Mutating a minibinder against a sigma-70 region 4 protein

The target was the RNA polymerase sigma-70 region 4 domain-containing protein from Virgibacillus sp. SK37.

Target sequence: MGKRCVDIIEPRLERKDIINFLDLIDSQYSPNYKPQIGRMKPYWKLLKKENMDETEYKSFLYIYSHLKDILSERERFILDSIYGVSGEFLNDTQVAKILNISNSRVGQIRRKAERKLGKKLLELYDEVI

Starting minibinder: QPSFAEYDAMSEEEKRQYEIRRLIRRIRITIRELREAGPSNIIDRQFYIRRIREYIAELRALL

In silico complex, binder last:
């Protein structure tokens, strides 16, 4: 009764693509996860206009596009903006200005959303990982 | 449901149809979130309404 009832459309996913997604968002649910303080997310080198035709970016977006239905609209807006869904890539500061919240708050929401994505991906594809 | 490789290999028409289905689903989810937010949070409601309009515009461009 009280749980969120949104299910995703579940594509077939290969292990390499799942692991790469989890590694790119620095998810604690990755088998490669190593906790580190203050490091930049690995995806910063990927999430750029010059990489939009790269298979790694397309795979990242394919997985994200299916998982994002579990997120709130504010969470989706933040990640859509940062991941370049519209073709434009915004940073936390630009998103913060649009939402009229602090840069720190954008980062908190982004990290919470990415934890949800990693957890859901593990739950749905545990047998593949 | 298709793997990434299968999706990437689809024709543009097949991709368009797949994306239409997922966008319609997302619009329904966002409308539900708007209803659940309640009437007292006027700023959040305006944000949801704007996002729904943007999704509908995107859907029209795919149709």
């Amino acid at each position: 009764m009280g749980k969120r009832c949104v299910d995703i459309i579940e594509p077939r996913l290969e292990r390499k693509d799942i692991i790469n997604f989890l590694d790119l968002i620095d998810s604690q649910y990755s088998p490669n996860y190593k906790p580190q303080i203050g490091r930049m997310k690995p995806y910063w080198k990927l999430l750029k206009k010059e990489n939009m035709d790269e298979t790694e970016y397309k795979s990242f977006l394919y997985i994200y596009s299916h998982l994002k239905d579990i997120l709130s609209e504010r969470e989706r807006f933040i990640l859509d903006s940062i991941y370049g869904v519209s073709g434009e890539f915004l940073n936390d500061t630009q998103v913060a200005k649009i939402l009229n919240i602090s840069n720190s708050r954008v980062g908190q929401i982004r990290r919470k959303a990415e934890r949800k994505l990693g957890k859901k991906l593990l739950e749905l594809y545990d047998e593949v990982i | 449901q298709p793997s990434f490789a299968e999706y990437d290999a689809m024709s543009e028409e097949e991709k368009r149809q797949y994306e239409i289905r997922r966008l319609i689903r997302r619009i329904r989810i966002t409308i539900r979130e708007l209803r659940e937010a309640g009437p007292s949070n006027i700023i959040d409601r305006q944000f949801y309404i704007r996002r729904i309009r943007e999704y509908i515009a995107e859907l029209r461009a795919l149709l």

All structures and outcomes here came from computation, not from laboratory measurement.

The first variant combined E6D and E33M. Binder E6 formed a salt bridge with target R12, while binder E33 formed one with target R76 and hydrogen-bonded to the target's E73 backbone. The predicted effect was to weaken binding greatly. No reliable pose emerged. Losing the charge at position 33 may have mattered, but the mutations were not separated.

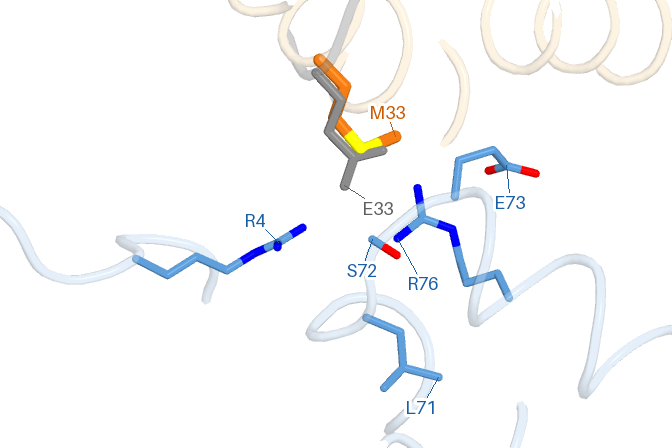
E33M overlaid on the earlier pose near target E73 and R76, with the old side chain gray, the new one orange and target residues blue. Throughout, dashed lines are the polar contacts of just the one model drawn; the text follows the consensus of the predictions, so the two can differ.

Next came Q1M with F4H. Binder Q1 lay along target residues I9 to R12, and F4, in helix 1, nestled among target T55, K58, S59 and Y62. Relative to the incumbent, still the starting design, this made a far poorer predicted binder. Its placement was uncertain; histidine may have been too polar for the phenylalanine's site.

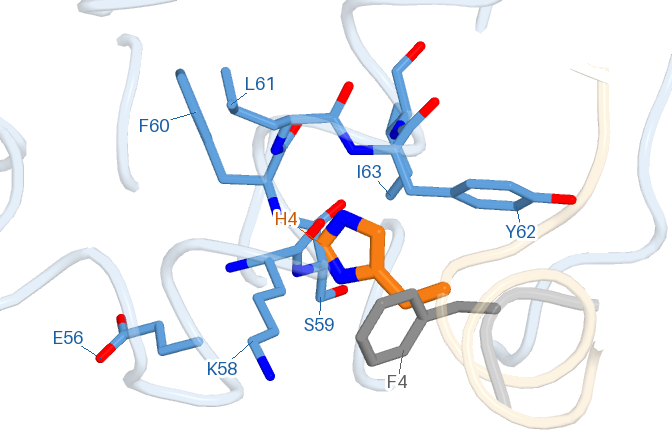
F4H overlaid on the earlier pose near target K58, S59 and Y62.

R25Y and E33K both changed helix 2, where R25 reached target D7, I9 and D69, and binder E33 paired with target R76. Swapped into the incumbent, they severely impaired modelled binding. No dependable complex resulted, plausibly because tyrosine could not form a salt bridge with D69 and lysine would repel R76.

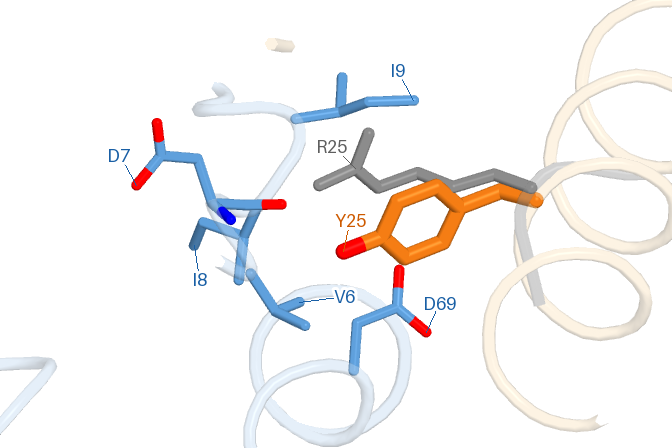
R25Y overlaid on the earlier pose near target D7, I9 and D69.

R26K was paired with R51P. Binder R26 touched target K68 and bonded to D69 and the S65 backbone; binder R51, in helix 3, rested on target F77 and formed salt bridges with E73 and D80. The computed effect was much weaker binding, with no trustworthy pose. Proline removed a charge and probably disturbed the helix, though lysine may have contributed.

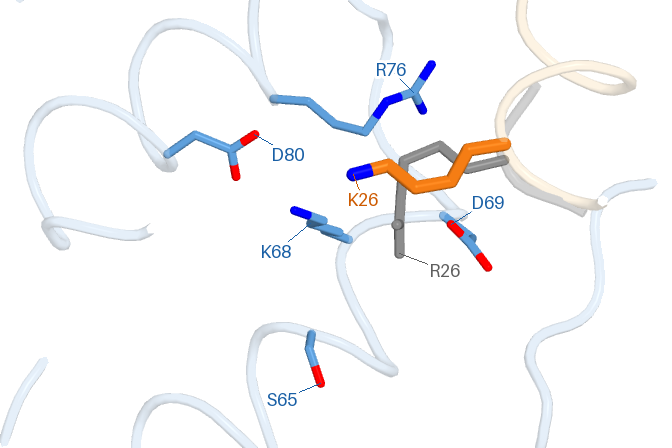
R26K overlaid on the earlier pose near target S65, K68 and D69.

P2Y and F4Y both bordered target Y62, which binder P2 held by a backbone hydrogen bond and F4 by packing. Compared with the incumbent, the variant was predicted to be a poorer binder. It could not be placed confidently, so contacts offered no explanation.

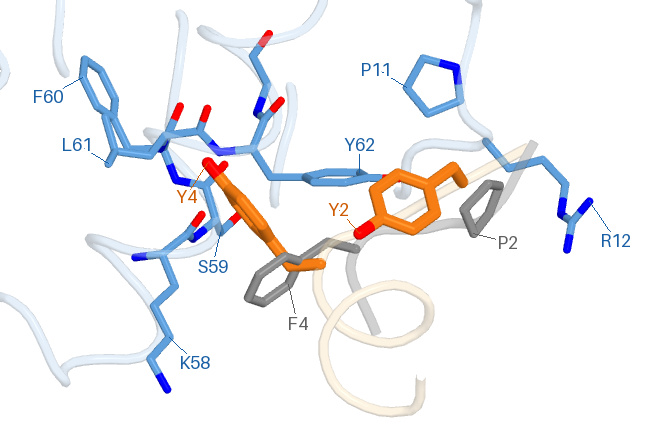
P2Y and F4Y overlaid on the earlier pose near target P11, R12 and Y62.

Y7D and R25F replaced a helix 1 ring lying against target Y62 and the arginine paired with target D69. Together they sharply impaired predicted binding. The pose was unresolved, and either lost packing or lost charge pairing could have been responsible.

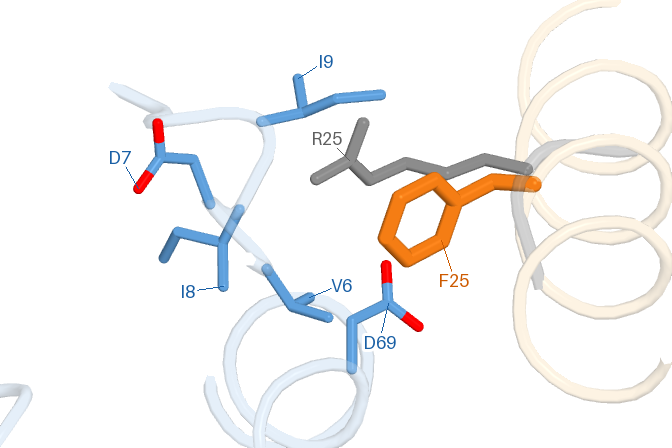
R25F overlaid on the earlier pose near target D7, I9 and D69.

E6Q neutralized the helix 1 partner of target R12. It left predicted binding about as it was. Glutamine only grazed R12, suggesting that this salt bridge contributed little.

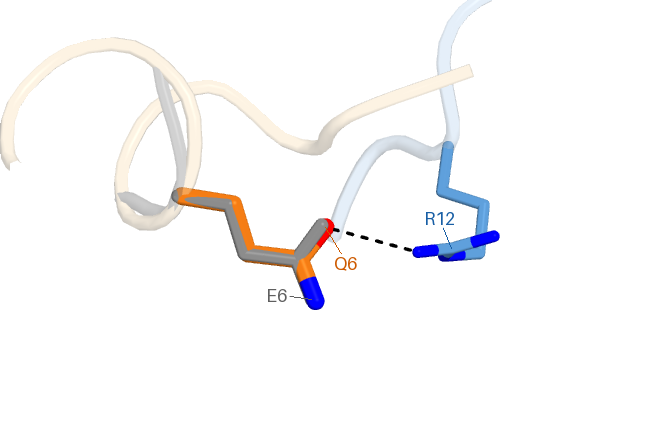
E6Q beside target R12.

A5S and D8N also lay in helix 1, where A5 had no consistent contact and D8 brushed target K58. Relative to the incumbent, the pair made a better predicted binder, and both were kept. Binder S5 now skimmed target E14 and K16, and binder N8 skimmed target T55 and K58. The pose shifted, bringing binder R26 against target I9 but costing binder R25 its bonds to target D7 and D69. These mixed changes did not clearly explain the gain, and neither mutation could take sole credit.

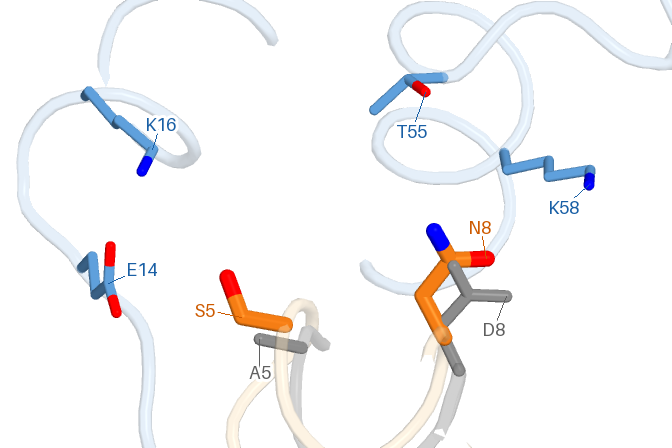
A5S and D8N with target E14, K16, T55 and K58.

E12P changed a helix 2 residue with no lasting target contact. Swapped into the new incumbent, it did not appreciably alter computed binding and was not retained. The proline also stayed clear of the target, and was perhaps tolerated because it sat early in the helix.

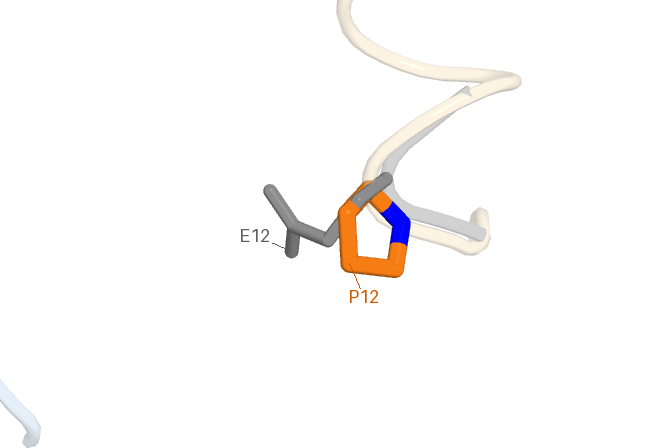
E12P, with no target residue close enough to draw.

Y18F removed the hydroxyl from a helix 2 tyrosine that leaned on target H66 and hydrogen-bonded to it. The mutation weakened predicted binding. Phenylalanine made only glancing contact with target Y62 and H66, so the hydrogen bond had probably helped seat the ring.

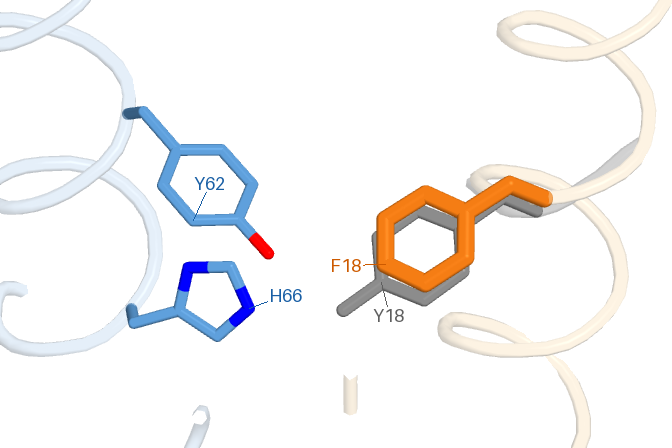
Y18F with target Y62 and H66.

R22L, one turn along, replaced an arginine that hydrogen-bonded to target S65 and touched H66. Against the incumbent, it made a better modelled binder and was carried forward. Leucine packed against target I9 and H66. The pose shifted again, with binder Q1 and S3 gaining contacts to target R12, and binder Y18 to target Y62. A compact hydrophobic side chain apparently suited this spot better than a long charged one.

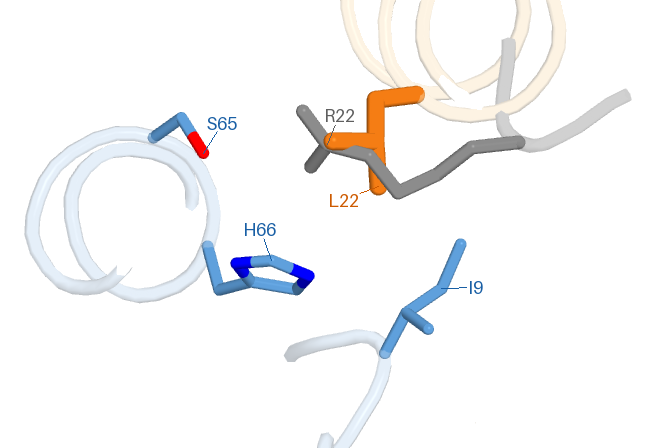
R22L with target I9, S65 and H66.

F4Y then returned alone, at the ring surrounded by target T55, K58, S59 and Y62. Placed in the incumbent, it impaired predicted binding. Tyrosine lost the T55 contact, and binder Q1 came away from target P11. As the earlier histidine and tyrosine variants had suggested, the site seemed to prefer a nonpolar ring.

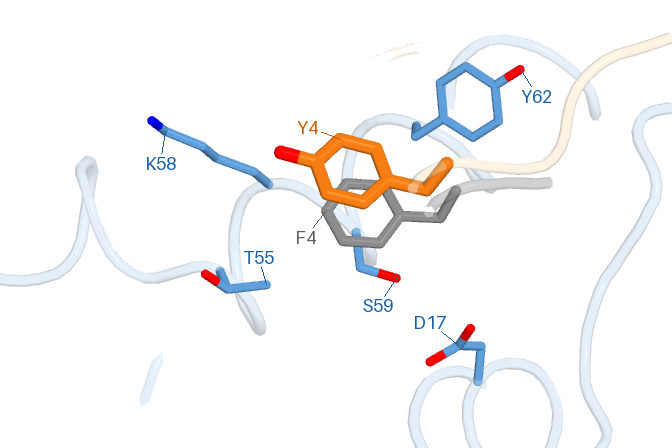
F4Y with target T55, K58, S59 and Y62.

R26M came with F47I. Binder R26 engaged target S65, K68 and D69, while F47, in helix 3, lay against target E73, R74, F77 and L99. The predicted effect was a large loss of binding. No credible pose remained; methionine could not replace the salt bridge, and isoleucine may have covered the ring's patch poorly.

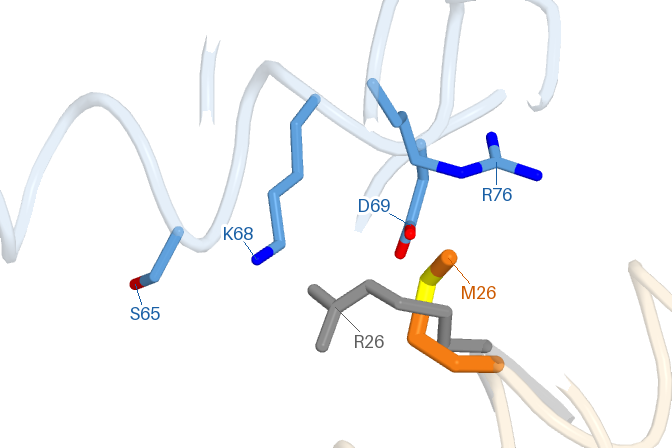
R26M overlaid on the earlier pose near target S65, K68 and D69.

Y55H altered a helix 3 tyrosine that pressed against target E73 and hydrogen-bonded to it. The variant was a better predicted binder than the incumbent and replaced it. Histidine kept the hydrogen bond without the packing. Binder T30 and E33 gained hydrogen bonds to E73, and E33 also met target S72. The smaller ring may have let helix 2 settle closer.

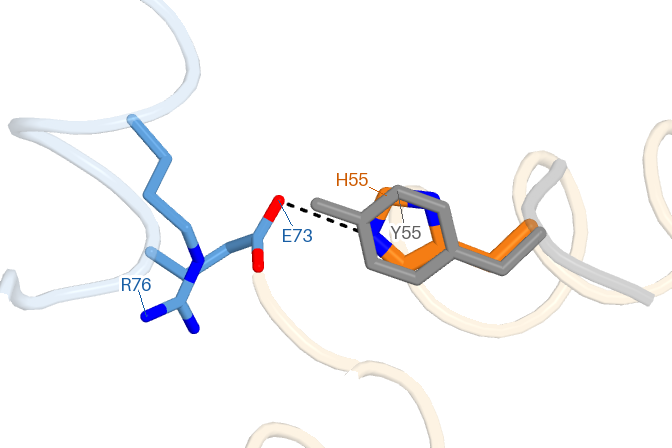
Y55H with target E73 and R76.

D44P replaced the helix 3 aspartate that formed a salt bridge with target R74. Introduced into the incumbent, it drastically impaired computed binding. Without a reliable pose, the lost charge could not be distinguished from backbone strain as the cause.

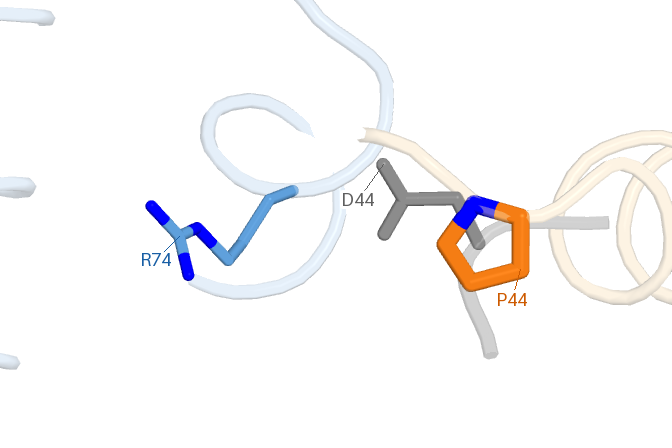
D44P overlaid on the earlier pose near target R74.

I43A trimmed the neighboring binder residue, which had no persistent target contact. It left predicted binding essentially unchanged and was not kept. Alanine also stayed off the target, suggesting that bulk here mattered little.

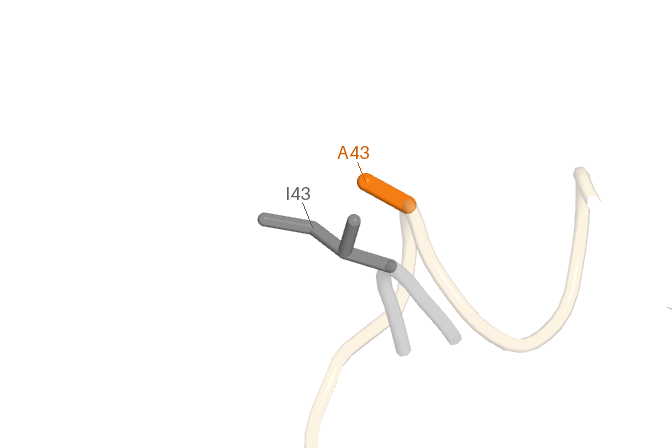
I43A, with no target residue close enough to draw.

The best design overall carried A5S, D8N, R22L and Y55H. It was predicted to bind far better than the start, with a confidently modelled interface.

Final sequence: QPSFSEYNAMSEEEKRQYEIRLLIRRIRITIRELREAGPSNIIDRQFYIRRIREHIAELRALL

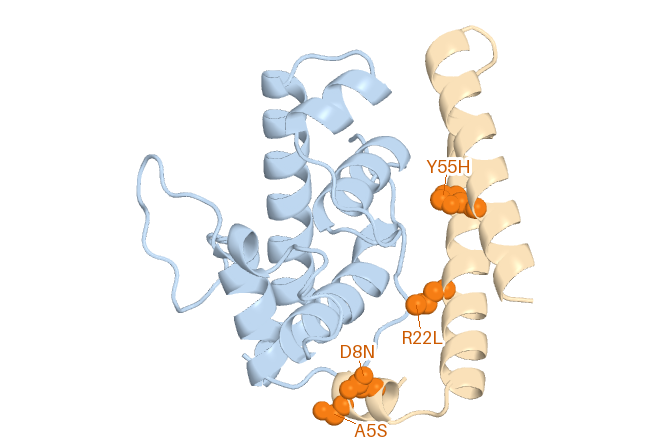
The final complex, with the target pale blue, the binder pale orange and side chains that differ from the start as orange spheres.

The predictions favored phenylalanine at binder position 4 against target Y62, a hydrogen-bonding tyrosine at 18 facing target H66, and leucine at 22 against target I9 and H66. They preferred histidine to tyrosine at binder position 55, beside target E73, and favored binder S5 and N8 as a pair. They also supported keeping complementary charges: binder R25 and R26 facing target D69, binder E33 facing target R76, binder D44 facing target R74, and binder R51 facing target E73 and D80. That evidence, like the case for an aromatic ring at binder position 47, was less direct, coming from double mutations or proline substitutions.

Binder positions 6, 12 and 43 tolerated the changes tried. What the predictions argued against was a polar ring at 4, removing the hydroxyl at 18, disrupting the charge pairs of helices 2 and 3, and putting proline on the contacting face of helix 3.